# Refining a helical minibinder against a lipocalin-like protein

The starting design was a 65-residue minibinder that laid two helices across a largely helical patch, with adjoining loops, on a lipocalin-like protein from Anseongella ginsenosidimutans. All structures and effects on binding described here were computed, not measured.

Target sequence: MKMLINKNASAEKEVVRIHWERDAETFNLLSLQTGEELTAHPAFSLPVFRDSDAWYRRMLPGDAGKELGLLKEVYTKGKGKIRYSMLGLDGSEWLVTESMELKVPRGEGKGIIQGKWICEKK

Starting binder sequence: GLTREEKRELRRGLSDVAREIKKTSGRRAARIYLRKTIRTLVNAYNADEDFLEELRAAAREVLSE

Co-folded model of the target and the binder:
């Protein structure tokens, strides 16, 4: 019986997905989308995803450098991905996979950074 | 707070990103990024005056290059 490969009820644990776009020159938030309603979510709210300082506060302190490293990789190589843990507002712990891709025609000025968070509840 | 190594990594990361933005989008874009990001880091970690000045010095260096 293959029940052992499906024993992971945790493999079906809650996942929150956030997609955003920012102006590559100013880094201003242009759009923010989620696959579920966040206004009632106990661990997340729109301010956590809108305000960078709020997001940094939810990261473990040692992971803040990973975010800047991701941005450097995006601007130099066009894309990047990192993983880290964060705390929800209710104290729950989440594994975050954060990826970014720079959508800029080569040689043209202004571009868009598309970002994605996949947050998996631990 | 932040350890000495974490501060060093943040300062380096700030400079690295700003240099890339300066290359692709110019000095004004880099300045906007630097100002916004320094504020973000200060607010997120309650940076003391010494660390804030380190971040500002790194920003001035990038912008003057």
């Amino acid at each position: 019986m293959k029940m052992l490969i499906n024993k992971n009820a945790s493999a079906e644990k809650e996942v929150v997905r956030i997609h955003w776009e920012r102006d590559a020159e100013t880094f201003n938030l242009l759009s923010l989308q989620t696959g579920e309603e966040l206004t009632a979510h106990p661990a997340f709210s729109l301010p956590v995803f809108r305000d960078s300082d709020a997001w940094y506060r939810r990261m473990l302190p040692g992971d803040a450098g990973k975010e800047l490293g991701l941005l450097k990789e995006v601007y130099t190589k066009g894309k990047g991905k990192i993983r880290y843990s964060m705390l929800g507002l209710d104290g729950s712990e989440w594994l975050v996979t954060e990826s970014m891709e720079l959508k800029v025609p080569r040689g043209e000025g202004k571009g868009i950074i598309q970002g994605k968070w996949i947050c998996e509840k631990k | 707070g932040l350890t000495r190594e974490e501060k060093r990594e943040l300062r380096r990361g700030l400079s690295d990103v700003a240099r890339e933005i300066k290359k692709t989008s110019g000095r004004r874009a880099a300045r906007i990024y630097l100002r916004k990001t320094i504020r973000t880091l200060v607010n997120a970690y309650n940076a003391d005056e010494d660390f804030l000045e380190e971040l500002r010095a790194a920003a001035r260096e990038v912008l003057s290059e």

The binder's first helix ran from target Pro61 past Lys72 to Tyr75. Its second helix reached from the target's Glu25 to Asn28 loop to the surface around target Asp53 and Tyr56. Each trial mutated the template, meaning the best binder so far, and was judged against it.

## Trial 1

Predicted binding deteriorated sharply after Asp16 to Asn and Leu41 to Gln, and no reliable pose emerged. Asp16 had formed a salt bridge with target Lys72, and Leu41 had rested against target Tyr56. Losing either the charge or the hydrophobic contact could have been responsible.

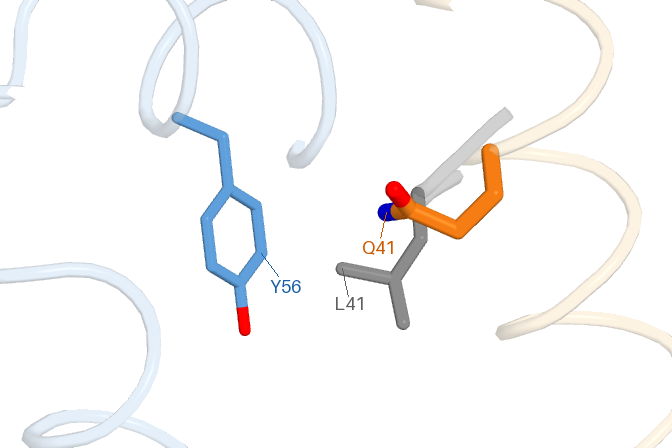
Leu41 to Gln overlaid on the template's pose, with the old side chain gray, the new one orange and target Tyr56 blue. Each close-up shows one of several predicted models, with close polar atoms joined by dashes; the discussion ignores those that don't recur across predictions.

## Trial 2

With Lys36 to Thr and Ala44 to Lys applied, modelled binding fell steeply. Lys36 had hydrogen-bonded to target Asn28 and the Phe27 backbone, while Ala44 had touched target Asp53 and Tyr56. The variant could not be placed confidently, leaving its new contacts unknown.

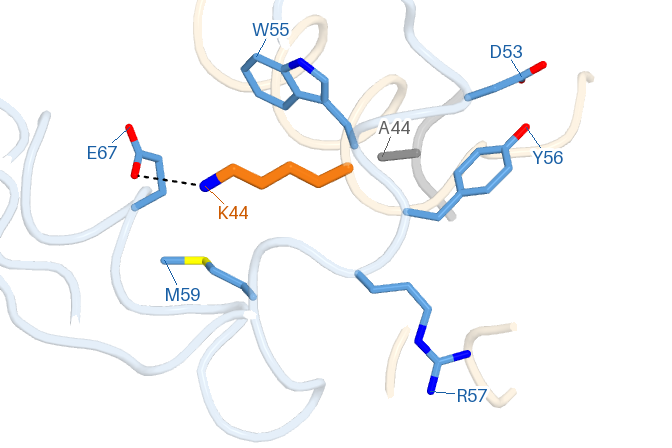
Ala44 to Lys among target Asp53, Tyr56, Arg57 and Glu67.

## Trial 3

Leu41 to His with Ala44 to Asp was predicted to destabilize the complex greatly. Both original side chains had lain against target Tyr56. Polar replacements plausibly suited that aromatic surface poorly, although there was no dependable pose to check.

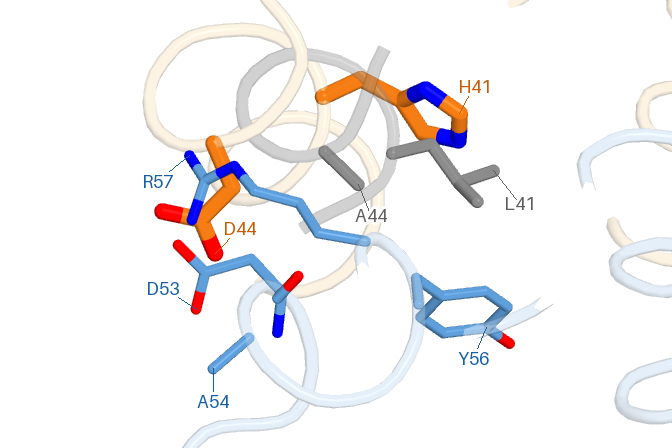
Leu41 to His and Ala44 to Asp, overlaid on the template's pose near target Asp53, Tyr56 and Arg57.

## Trial 4

After Lys36 to Thr alone, computed binding was far weaker and the pose uncertain. Threonine was probably too short to reproduce lysine's hydrogen bonds to the target loop. This mutation could account for trial 2 by itself, so that trial said little about Ala44 to Lys.

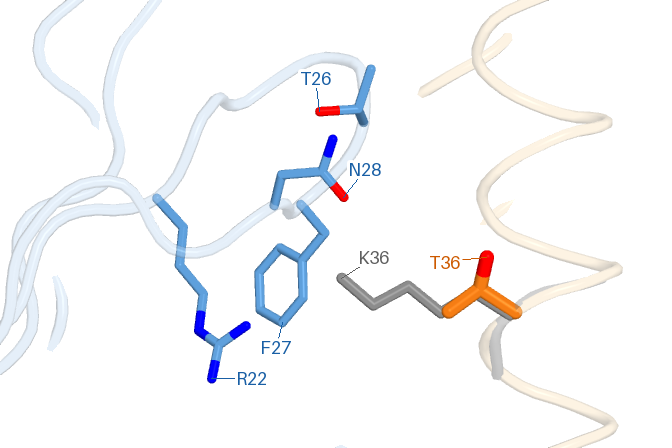
Lys36 to Thr, overlaid on the template's pose near target Arg22, Thr26, Phe27 and Asn28.

## Trial 5

When Thr37 to Pro and Asn43 to Asp were applied, expected binding dropped heavily, with no settled pose. Thr37 had only grazed target Leu68, but proline tends to disrupt helices. Asn43 had contacted target Asp53, an awkward neighbour for a new acid.

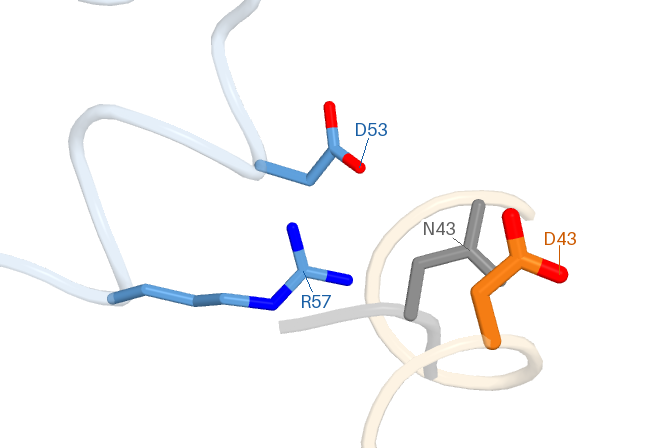
Asn43 to Asp, overlaid on the template's pose beside target Asp53 and Arg57.

## Trial 6

Asp16 to Glu with Tyr33 to Val strongly destabilized the modelled complex, leaving no trustworthy pose. Glutamate kept the charge that had paired with target Lys72, and Tyr33 had merely brushed target Leu68 and Leu71. The contacts did not explain so large a loss.

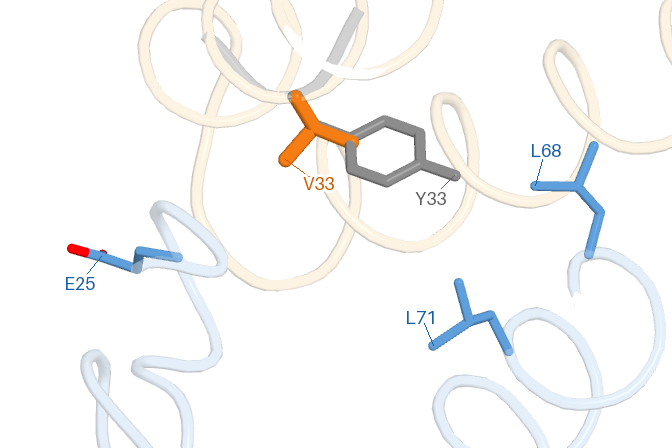
Tyr33 to Val, overlaid on the template's pose near target Glu25, Leu68 and Leu71.

## Trial 7

Predicted binding deteriorated severely after Gly13 to Lys, and the binder's placement became uncertain. Glycine had made only glancing contact with target Leu68. Its lack of a side chain may have allowed a close approach that lysine obstructed.

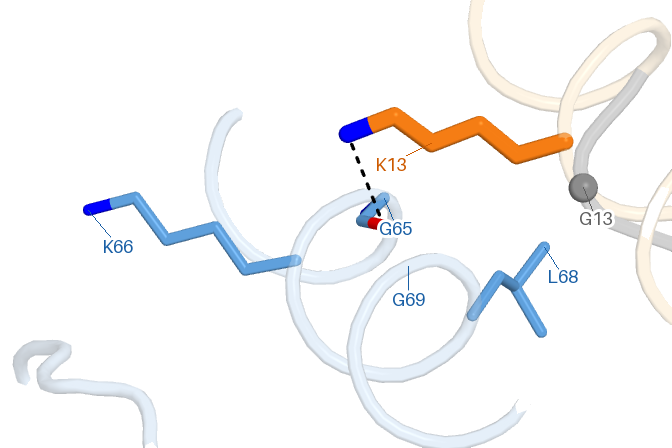
Gly13 to Lys facing target Gly65, Lys66, Leu68 and Gly69.

## Trial 8

With Ala44 to Asp alone, computed binding went far down, and no reliable pose remained. Alanine had sat against target Asp53 and Tyr56, so the new carboxylate probably met charge repulsion. This mutation was sufficient to explain trial 3.

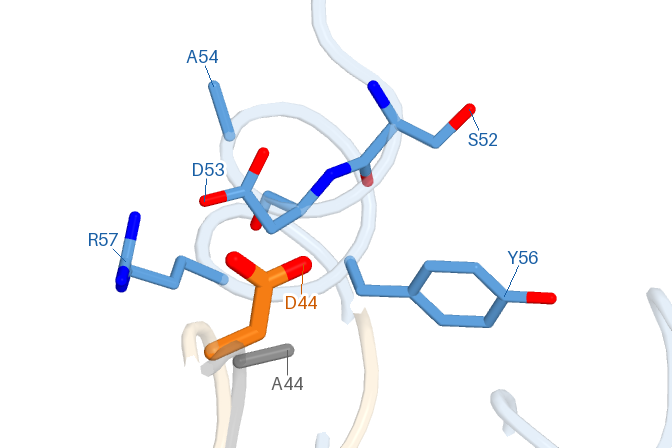
Ala44 to Asp, overlaid on the template's pose by target Asp53, Tyr56 and Arg57.

## Trial 9

Asn43 to Asp alone was predicted to destabilize the complex substantially. Asparagine had touched target Asp53 and made a backbone hydrogen bond to target Arg57. Aspartate lost that bond and stayed against Asp53, placing like charges together. As in trial 8, this patch appeared to reject acids.

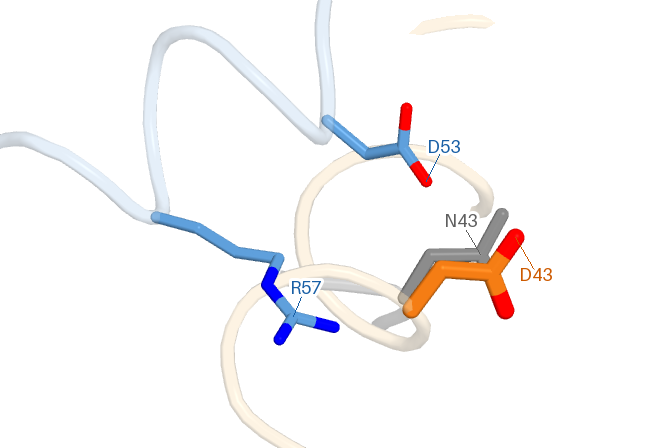
Asn43 to Asp beside target Asp53 and Arg57.

## Trial 10

Modelled binding became much weaker after Glu20 to Ser and Ile21 to Glu. Both original residues had leaned on target Tyr75, with Glu20 also reaching target Thr76. Shortening one and charging the other may have undone that packing, though no clear pose emerged. The starting design remained the template.

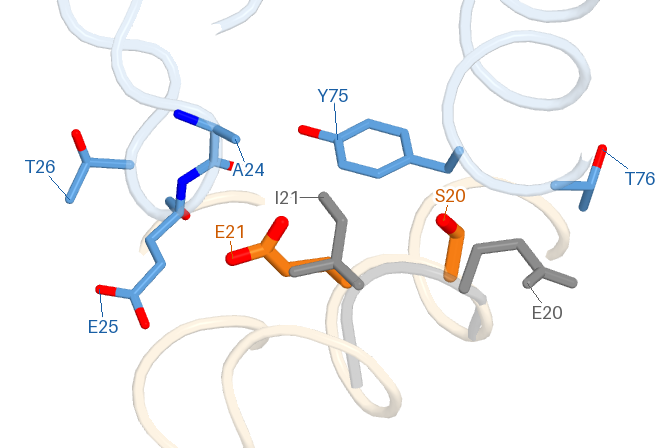
Glu20 to Ser and Ile21 to Glu, overlaid on the template's pose near target Glu25, Tyr75 and Thr76.

## Trial 11

With Glu6 to Asn and Thr40 to Ser applied, predicted binding went up. Asn6 stayed against target Pro61 but lacked glutamate's hydrogen bond to the target Gly62 backbone. Ser40 kept threonine's contacts with target Ser52, Asp53 and Tyr56, and added hydrogen bonds to Ser52 and the Asp53 backbone.

Elsewhere, binder Leu2 met target Pro61, binder Tyr45 bonded to the target Met59 backbone, and binder Ala44 traded target Asp53 for Arg57. The smaller serine may have let the helix settle better, but neither mutation was tested alone. Both were carried into the new template.

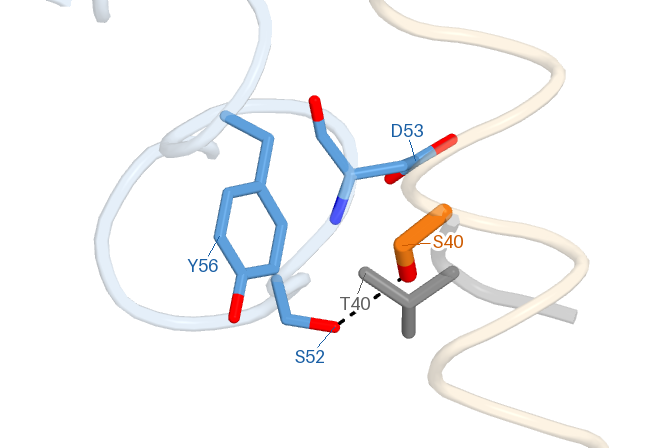
Thr40 to Ser against target Ser52, Asp53 and Tyr56.

## Trial 12

Glu20 to Tyr greatly destabilized the computed complex. Glutamate had lain against target Tyr75 and Thr76. The ring may have been too bulky, or the charge may have mattered near target Lys72, but without a credible pose the cause stayed open.

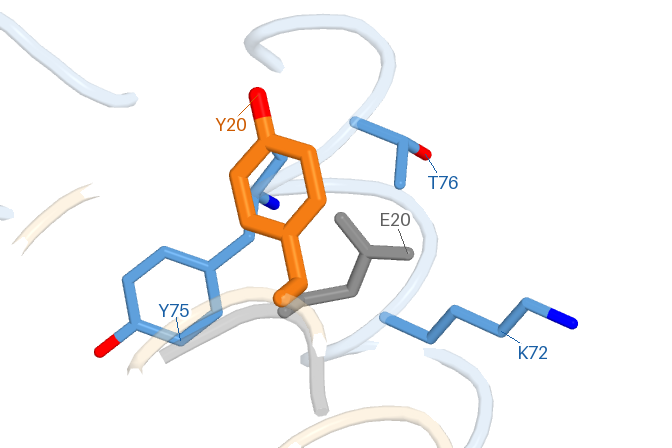
Glu20 to Tyr near target Lys72, Tyr75 and Thr76.

## Trial 13

Expected binding deteriorated markedly after Leu10 to Gln and Val17 to Ser, and the binder adopted a different pose. Leu10 had covered target Ala64, whereas Gln10 found no steady partner. Val17 had nestled among target Leu68, Leu71 and Lys72, while Ser17 kept only Lys72, hydrogen-bonding to it. That bond apparently could not replace the hydrophobic packing.

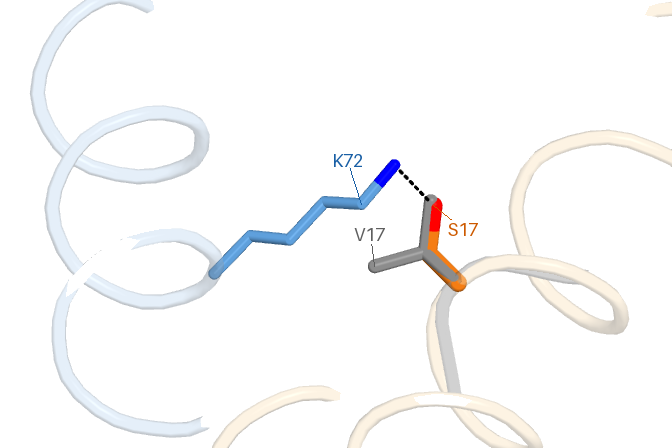
Val17 to Ser beside target Lys72, with the old binder overlaid on the new pose.

## Trial 14

With Ala44 to Arg, predicted binding stayed about flat, and the template was retained. Arginine preserved alanine's contacts with target Tyr56 and Arg57 and added a salt bridge to target Glu67. However, binder Leu2 and Asn6 left target Pro61, and binder Ser25 left target Glu25, perhaps offsetting the gain. Since a large residue fitted here, aspartate's problem was more likely charge than size.

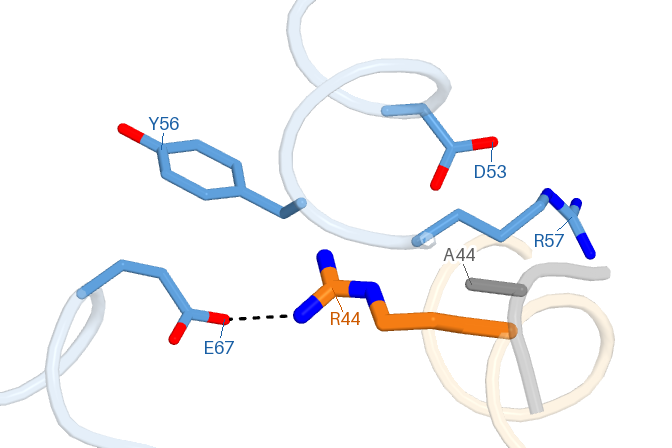
Ala44 to Arg with target Asp53, Tyr56, Arg57 and Glu67.

## Trial 15

Tyr33 to Phe stabilized the modelled complex. Tyrosine had scarcely reached target Leu68 and Leu71, whereas phenylalanine settled against target Phe27. Binder Ile21 also gained contact with Phe27, although binder Glu20 lost target Tyr75. Removing the hydroxyl probably let the ring join a hydrophobic cluster. This variant became the template.

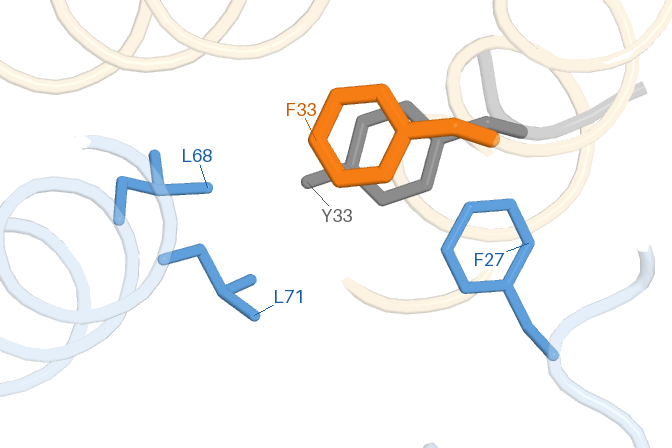
Tyr33 to Phe among target Phe27, Leu68 and Leu71.

## Trial 16

Computed binding was far poorer after Ile21 to Leu and Leu41 to Gln. Leu21 kept target Tyr75 but lost target Phe27, as did binder Phe33. Gln41 hardly touched target Tyr56, where leucine had packed, and binder Leu2 and Asn6 slipped off target Pro61. Several hydrophobic contacts loosened together, so neither mutation could be singled out.

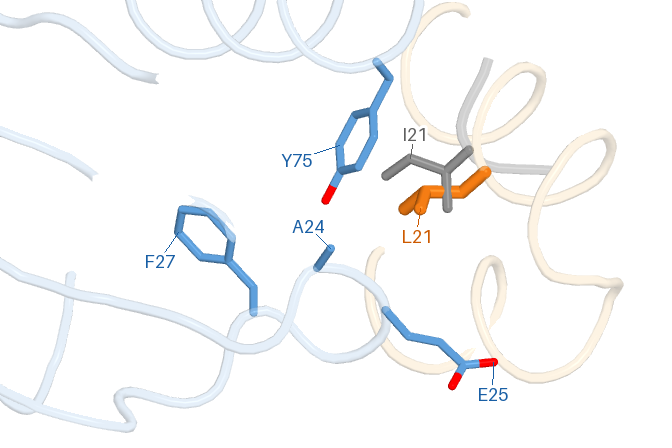
Ile21 to Leu near target Ala24, Glu25, Phe27 and Tyr75.

## Trial 17

When Ala29 to Gln and Lys36 to Glu were applied, predicted binding went down. Gln29 touched target Glu25 as alanine had. Lys36 had hydrogen-bonded to target Asn28 and the Thr26 backbone, but Glu36 made no lasting contact, and binder Ile32 lost target Thr26. A weaker hold on this loop would agree with trial 4, though the two mutations were not separated.

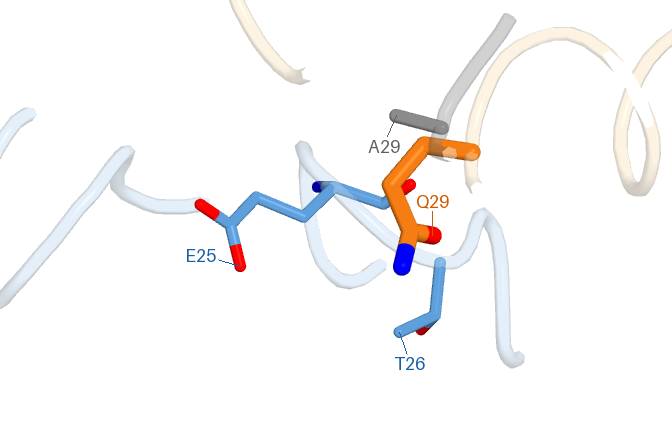
Ala29 to Gln beside target Glu25 and Thr26.

## Trial 18

Asp16 to Glu with Leu41 to Phe left the complex's predicted stability essentially unchanged, and neither was kept. Glu16 preserved the salt bridge with target Lys72, while Phe41 retained target Tyr56 and added Leu68. Possibly offsetting this, binder Ser40 and Tyr45 lost their respective hydrogen bonds to target Asp53 and Met59. The tolerance of Glu16 here cast suspicion on Tyr33 to Val in trial 6.

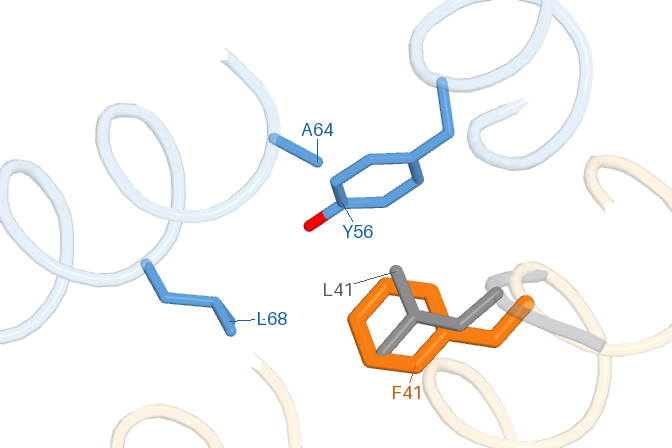
Leu41 to Phe among target Tyr56, Ala64 and Leu68.

## Trial 19

Modelled binding deteriorated sharply after Ile21 to Glu. Glutamate formed a salt bridge with target Arg106 but gave up isoleucine's packing against target Phe27 and Tyr75, and binder Phe33 also lost Phe27. The hydrophobic cluster seemed to be worth much more than the new charge pair.

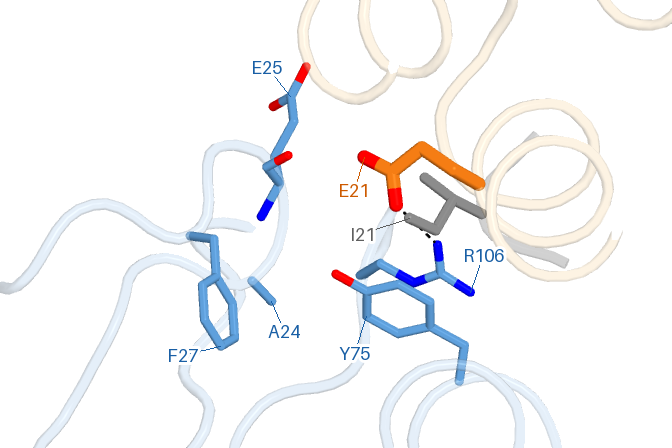
Ile21 to Glu with target Phe27, Tyr75 and Arg106.

## The final design

The best design came from trial 15 and carried Glu6 to Asn, Tyr33 to Phe and Thr40 to Ser. It was predicted to bind far better than the starting design, with a confidently modelled interface.

Final binder sequence: GLTRENKRELRRGLSDVAREIKKTSGRRAARIFLRKTIRSLVNAYNADEDFLEELRAAAREVLSE

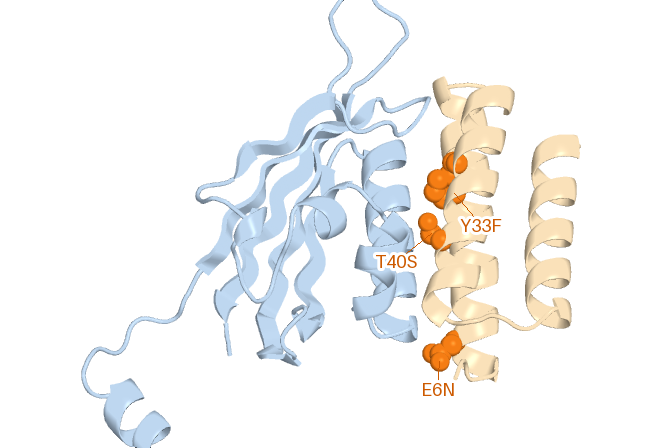
The final complex, with the target pale blue, the binder pale orange and the side chains changed from the start as orange spheres.

## What this target wants from a binder

The predictions favored hydrophobic side chains over the target's nonpolar surfaces. Binder Ile21 and Phe33 shared target Phe27, and both were supported by single mutations. Paired mutations suggested similar needs at binder Leu10 and Val17, along the target helix bearing Ala64 and Leu68, and for leucine or phenylalanine at binder position 41, against target Tyr56.

Around this core, the models favored an acid at binder position 16 for target Lys72, lysine at 36 for the loop around target Asn28, and neutral hydrogen-bonding residues at 40 and 43 for target Ser52 and Asp53. Binder Ser40 was only ever assessed together with Asn6. Binder position 44 accepted alanine or arginine.

The predictions argued against acids at binder positions 43 and 44, lysine in place of Gly13, tyrosine in place of Glu20, and trading hydrophobic packing for an isolated hydrogen bond or salt bridge.